Biochemist: The target is a phosphoesterase from Bacillota.

Target sequence: MGATYGVVLVSDSHGDEKALQKLLSRIAEMERRPDAIFHMGDFVTDGRYLEEESGIPVVSVRGNCDLWAAEEPEDRLLNINGCRVFLTHGHRYRVKAGYLQLTLAAQEREARVCCFGHTHRADCFVDGGCLFLNPGSLLSPRQGNPGYLLLMVDREGNPSADFYEI

Starting minibinder: QARRAAFRGFRRTRRRTRRELLEAGDLSEAREFFARIYELHERAEAAGPEELPEIEAQLDEVLEEMRQ

Predicted complex (target, then binder):
């Protein structure tokens, strides 16, 4: 479908080539090829690897361990079919201590979707009209199995997301 | 050695073009341009040093078209 935009969200892959290869296999099996991959940091070089191997555009933000990646921003505000999407690793908003700072940052940016990482905990919740998405760690999630989120933004800009294990 | 240096230049141009594309507007509108950038990258990986300037110029064309 040319109008709906599909994004694979991953984070905190920490240089593990085996986990990255598993993700690439899952992407290759998808009925619909994703239009982009968002990598929320730790490490942005894992995102580059995914782009080089898959040919799918990768959009990244720096994690707390990505100091050498000066060309990548810590935060991004994007539009997909008119849906405002806020990307951050989350460490700047102290997401390990709670979500207050993150939800205020998303509200200030009028985001409808916020993609983050850092906690290694997959999570999906709504606050203040914004859908908050954390795919967890592709390598070592705090609970459950390693995985990714598939974010779909339809032609009208309505977001939805589902979690998948690698 | 000349190829390695020329490819480094191509990658710098590719990053600049991608950055401007991400800043230009809605990602759904940029889908075709990202596909063209990827195609050019694949060609550049297989190219010799004398071919890289032409491929890089085609990257500049993508950016120019994107701005229209």

Structural biologist: All structures and outcomes here are computed predictions; nothing has been measured.

Biochemist: Is the binder variant A35→D worth synthesizing if I want tighter binding?

Structural biologist: Likely yes; it is predicted to bind better. Alanine at this spot in helix 2 has no lasting contact, whereas aspartate forms a salt bridge with target R33. That attraction apparently outweighs having the target's own D35 nearby. The variant becomes our baseline, the design the next substitutions build on.

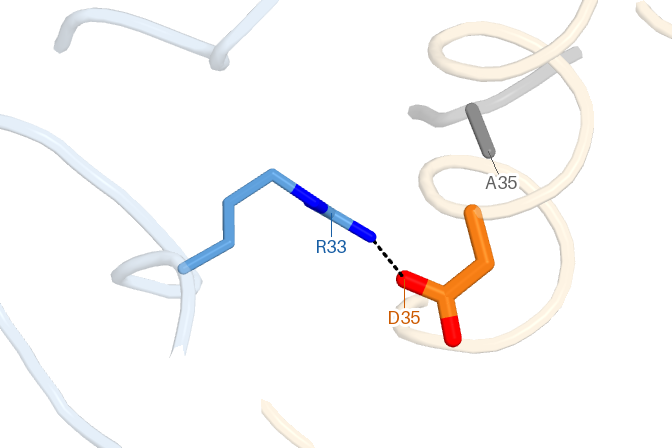
A35→D beside target R33, with the old side chain gray, the new one orange and target residues blue. The close-ups each come from a single predicted structure, whose polar contacts are dashed; the text follows the consensus of the predictions, so the two can differ.

Biochemist: Characterise the binding outcome of R18→L/G25→E.

Structural biologist: Greatly improved, in the prediction. In helix 1, leucine gives up arginine's salt bridge to target E51 but still rests against E51 and P57, a plausible fit for a nonpolar side chain. In the binder's loop, glycine only grazed target N79, while glutamate hydrogen-bonds to it through its backbone. I can't divide the credit, and both substitutions join the baseline.

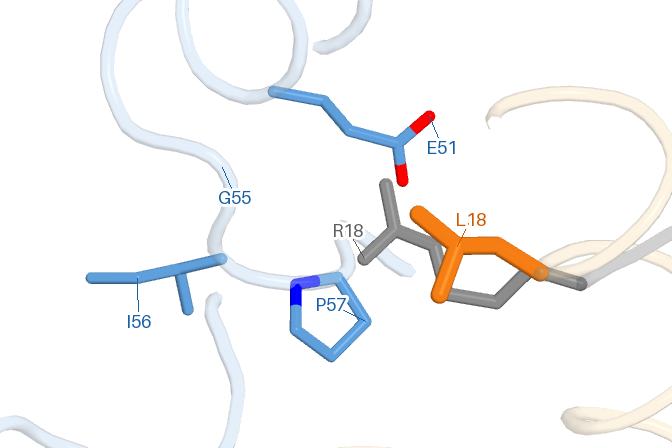
R18→L with target E51, G55, I56 and P57.

Biochemist: Does L22→A leave binding better or worse than the baseline?

Structural biologist: Worse, as modelled. Leucine in helix 1 lies against target V59. Alanine loses that contact, though its backbone hydrogen-bonds to target R76, and binder R15 and R19 lose salt bridges. The lost packing may matter in this setting, so the baseline is unchanged.

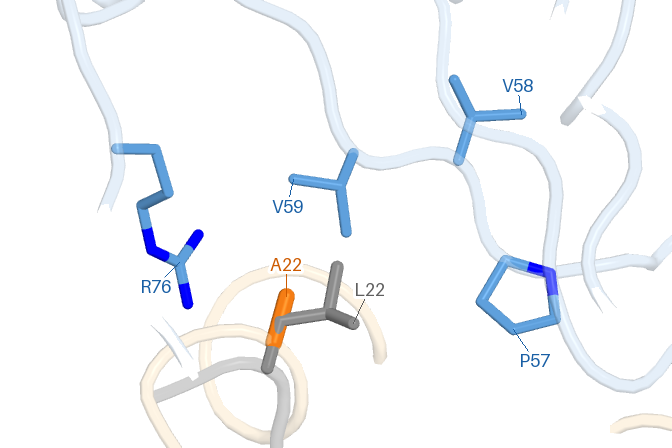
L22→A with target P57, V58, V59 and R76.

Biochemist: In which direction does R14→K/L22→A/E25→G/S28→G push binding?

Structural biologist: Sharply downward, by prediction. S28, in helix 2, sits against target Y5 and hydrogen-bonds to N81; glycine merely brushes that patch. G25 loses the hydrogen bond to target N79, A22 hardly reaches target V59, and K14 keeps a bond to the target backbone at E51 but not E52. With so much weakened together, no single substitution takes the blame, and none is kept.

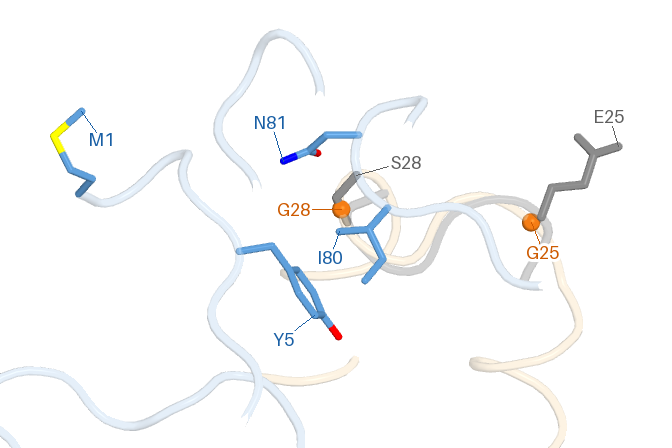
S28→G and E25→G with target M1, Y5, I80 and N81.

Biochemist: Would R11→K be worth making for tighter binding?

Structural biologist: Probably not; predicted binding is about the same. Arginine in helix 1 leans on target E52 and pairs with E53, while lysine only skims E52. That salt bridge seems dispensable. The baseline keeps R11.

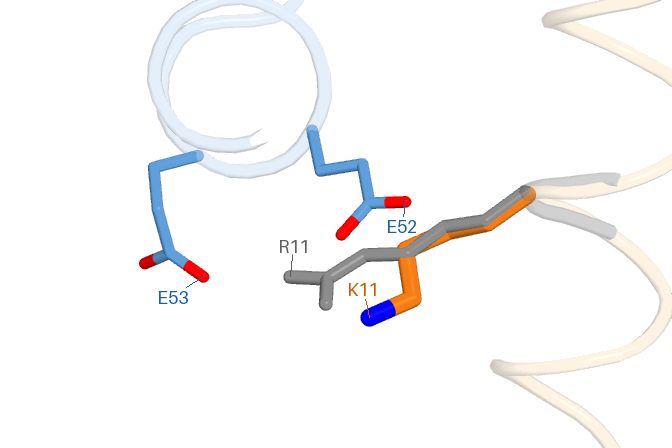
R11→K with target E52 and E53.

Biochemist: How would you characterise the outcome of E45→K?

Structural biologist: Essentially unchanged binding is expected. Neither side chain at this helix 2 position holds a contact with the target, which may be why reversing the charge matters so little. Some contacts elsewhere drop out, including binder H41's hydrogen bond to target S54, without evident cost. It isn't carried forward.

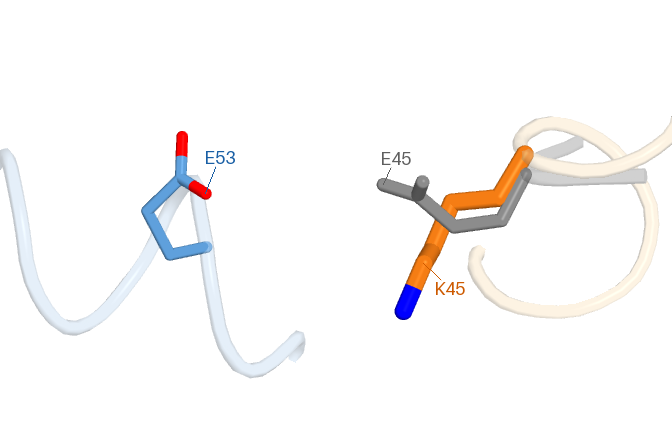
E45→K with target E53.

Biochemist: Tell me whether L18→F binds better or worse than the baseline.

Structural biologist: Neither; the two are predicted to be about equal. The ring keeps leucine's contacts with target E51 and P57 and also reaches G55 and I56. Meanwhile binder R19 trades its bonds to target E51 and V58 for a salt bridge with E72. There seems to be room for more bulk but no net reward, so L18 stays.

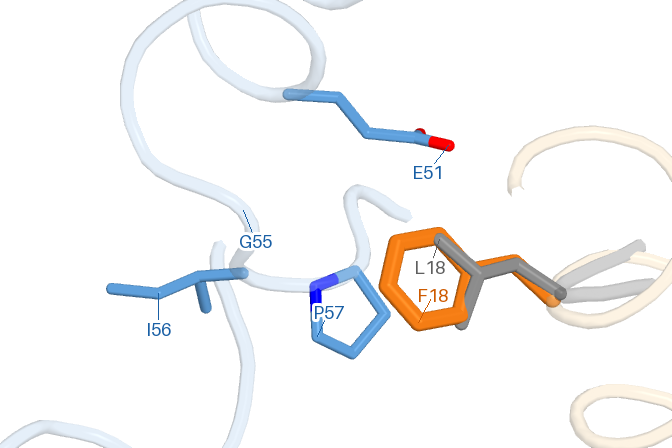
L18→F with target E51, G55, I56 and P57.

Biochemist: Which way does R31→S move binding?

Structural biologist: Far downward, in the model. From helix 2, arginine forms a salt bridge with target D35 and hydrogen-bonds to the backbone of T4, despite the target's positive R32 close by. Serine just rests on target Y5, and binder R19 loses contacts too. A short, neutral side chain presumably cannot replace arginine's reach and charge. We keep R31.

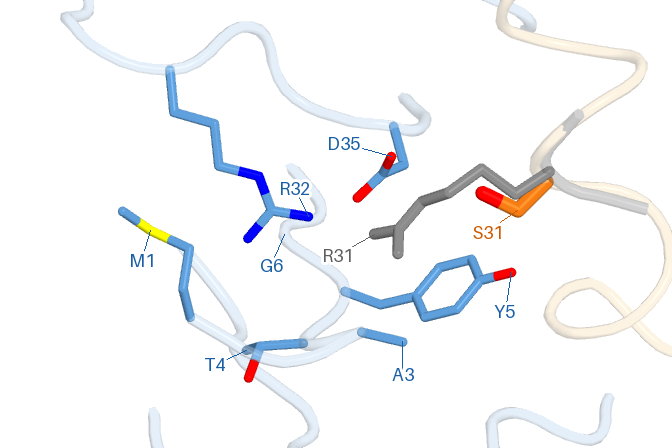
R31→S with target residues including T4, Y5, R32 and D35.

Biochemist: Is R16→K/L22→A/I37→T/I55→M worth synthesizing?

Structural biologist: Likely yes; predicted binding improves, and this is the new baseline. Binder positions 16, 37 and 55, in helices 1, 2 and 3, have no persistent target contact before or after. A22 again exchanges packing on target V59 for a backbone hydrogen bond to R76, but now binder E23 also forms a salt bridge with R76, and binder R14 moves to target G55. Since L22→A alone was unfavorable, its effect may depend on its companions. The contacts don't reveal which substitution brings the gain.

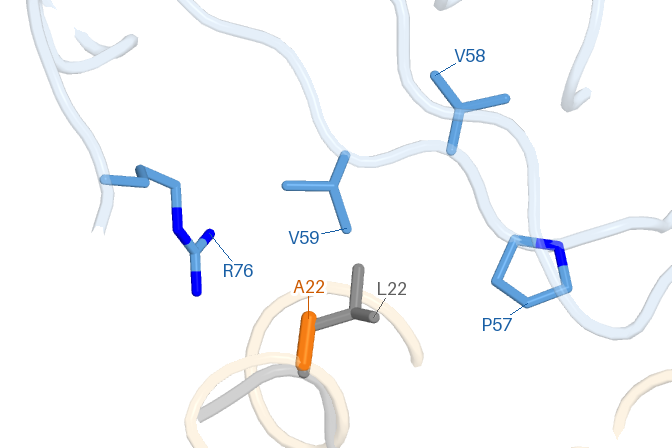
L22→A in the combined variant, with target P57, V58, V59 and R76.

Biochemist: Characterise the outcome of R11→I/R31→Q.

Structural biologist: Severely impaired binding is predicted, with a shifted pose. Isoleucine loses R11's packing and salt bridge with target E52. Glutamine hydrogen-bonds to target Y5 and D35, but lacks arginine's salt bridge and its bonds to the backbone of A3 and T4. The serine result makes me suspect position 31, though this pair doesn't isolate it. Neither is kept.

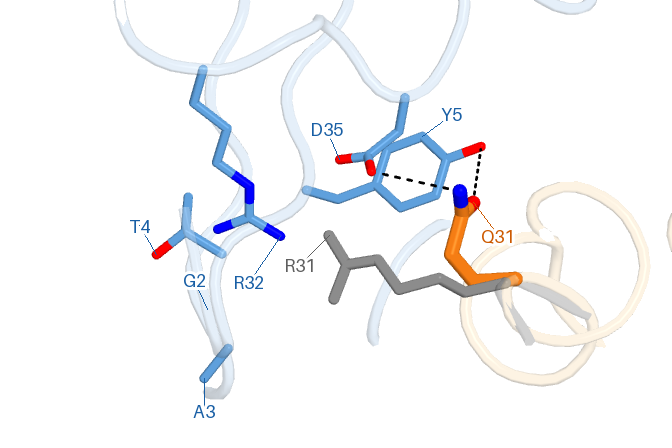
R31→Q with target G2, A3, T4, Y5, R32 and D35.

Biochemist: Is A24→Q better or worse than the baseline?

Structural biologist: Much worse, by prediction. This loop alanine has no regular target contact, yet with glutamine the binder can no longer be placed reliably. The contacts don't explain that. A disturbed loop shape is possible, but only a guess. A24 stays.

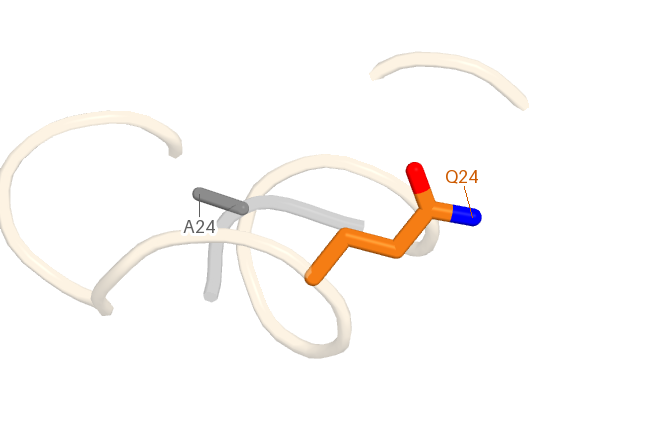
A24→Q, with no target residue near enough to be drawn.

Biochemist: In which direction does D26→H push binding?

Structural biologist: Steeply downward, as computed. The loop aspartate nestles against target N79 and I80 and hydrogen-bonds to the backbone of N81 and G82. With histidine the pose is too uncertain to describe new contacts. A small carboxylate is well suited to accepting backbone hydrogen bonds, and a bulkier ring probably fits that role poorly. D26 remains.

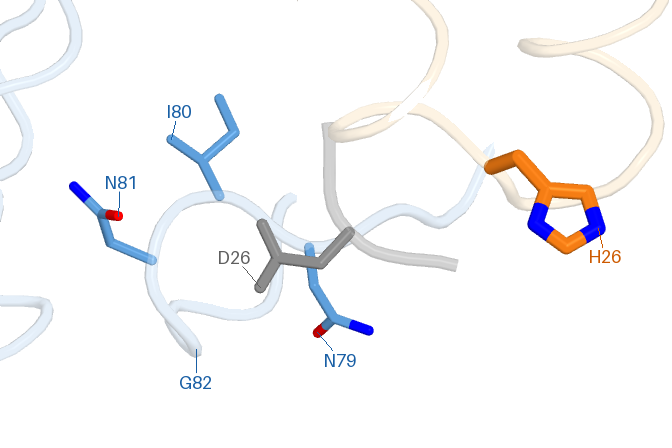
D26→H laid onto the baseline's pose, with target N79, I80, N81 and G82.

Biochemist: For tighter binding, should I synthesize R15→L/R19→K/R31→N/F34→Y?

Structural biologist: No, it is predicted to bind far worse, and in a different pose. In the baseline, R15 pairs with target E52, R31 pairs with target D35, F34 covers target P57, and R19 grazes target E71 and E72. Now L15 meets target Q107, K19 brushes target L104, and N31 and Y34 lie around target Y99 and L100. These contacts belong to another surface, so they say little about each substitution's fit at the original site. The baseline stands.

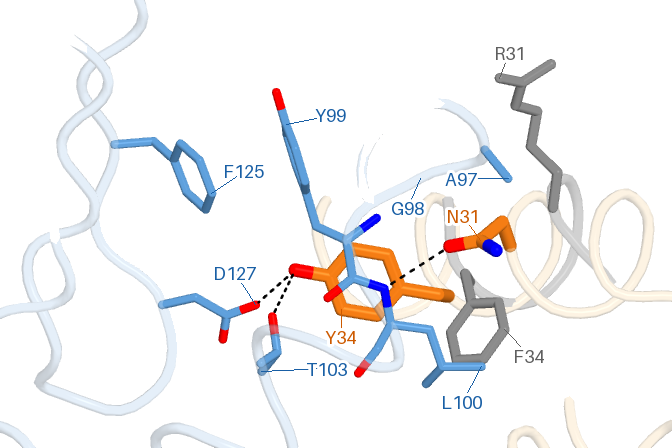
R31→N and F34→Y, with the old binder laid onto the new pose, near target residues including A97, Y99, L100, T103 and D127.

Biochemist: What is the binding outcome of Y38→N?

Structural biologist: Strongly impaired, in the prediction. Tyrosine in helix 2 lies across target R33 and G55. Asparagine hydrogen-bonds to R33, but binder D35 loses its salt bridge to that residue, and binder H41 comes off target S54 and G55. The ring may support this whole group of contacts, and it stays.

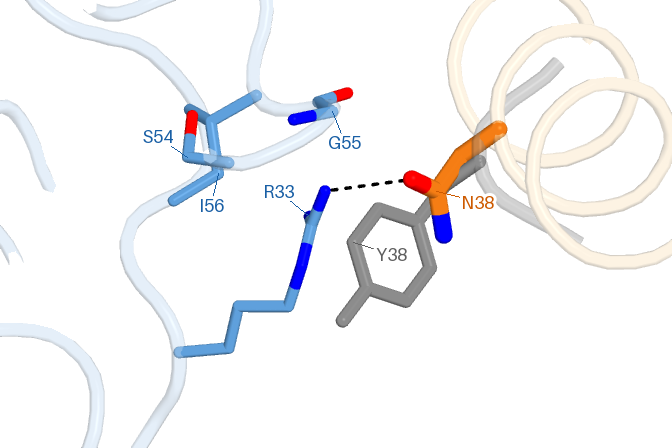
Y38→N with target R33, S54, G55 and I56.

Biochemist: Does R11→Q/Q58→E come out better or worse than the baseline?

Structural biologist: Neither; modelled binding is about equal. Q11 still lies against target E52, with a hydrogen bond to its backbone replacing the salt bridge. Binder position 58, in helix 3, has no stable contact either way. This again suggests that a salt bridge from position 11 is optional. The pair isn't adopted.

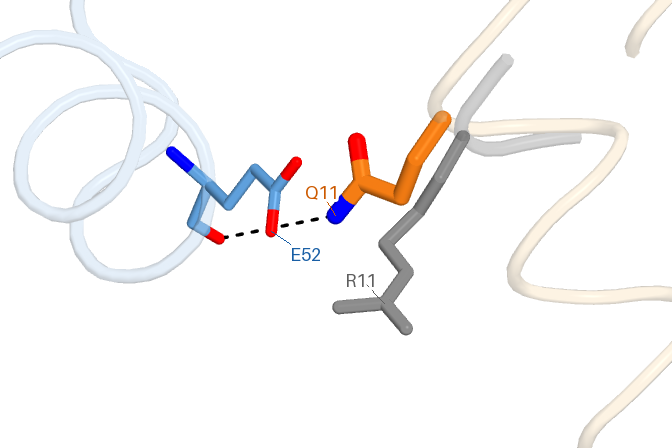
R11→Q with target E52.

Biochemist: Which way does R15→V push binding?

Structural biologist: A long way down, according to the prediction. Arginine in helix 1 lies along target R48, despite their like charges, and forms a salt bridge with E52. Valine scarcely reaches E52, and binder R14 lets go of target G55. Lost reach and charge are plausible causes, as is valine's poorer fit in helices. R15 is retained.

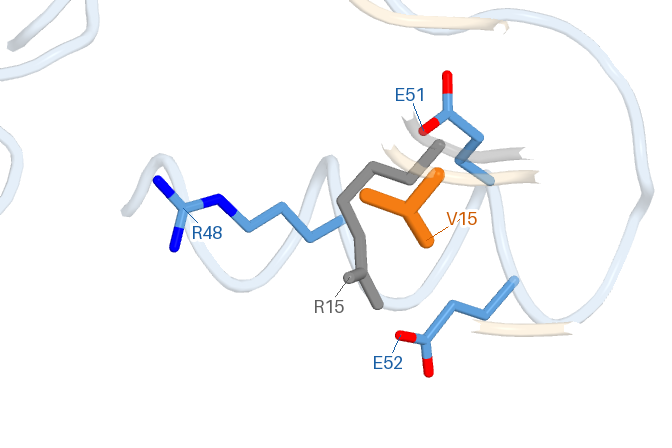
R15→V with target R48, E51 and E52.

Biochemist: Which design is best overall?

Structural biologist: The one carrying R16→K/R18→L/L22→A/G25→E/A35→D/I37→T/I55→M. It is predicted to bind far better than the start, with a confidently modelled interface.

Its sequence: QARRAAFRGFRRTRRKTLRELAEAEDLSEAREFFDRTYELHERAEAAGPEELPEMEAQLDEVLEEMRQ

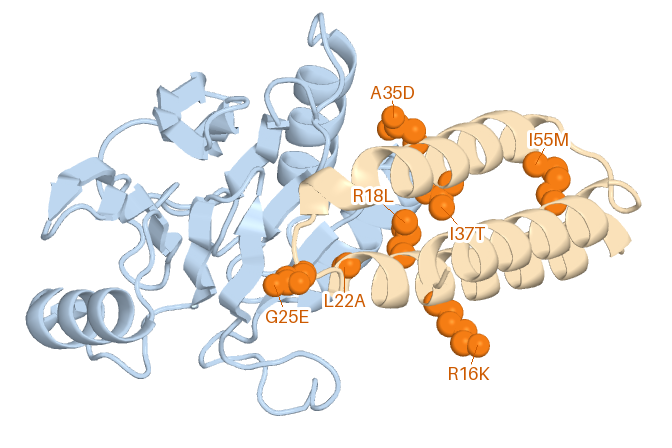
The whole final complex, with the target pale blue, the binder pale orange and side chains that differ from the start as orange spheres.

Biochemist: So what does this target want from a binder?

Structural biologist: The predictions favor a loop and helix start fitted closely to target N79 through G82. On the binder, that means backbone hydrogen bonds from position 25, aspartate at 26, a nonpolar L27 against target Y5, F38 and I80, and probably a small hydrogen-bonding side chain at 28, though 27 is never varied and 28 never alone.

Along helix 2, they favor arginine at 31 for target D35, and aspartate at 35 with tyrosine at 38 for target R33. Nonpolar side chains at binder 18 and 34 cover target P57, with leucine or phenylalanine serving equally at 18. In helix 1, a long, positive side chain at 15 suits target E52, and E23 pairs with target R76. Binder positions 11, 45 and 58 look more tolerant, while alanine at 22 appears in an improved design only alongside other substitutions.

The predictions argue against shortening R15, R31 or Y38, putting histidine at 26, or assuming that a loop residue such as A24 is free to change because it makes no lasting contact.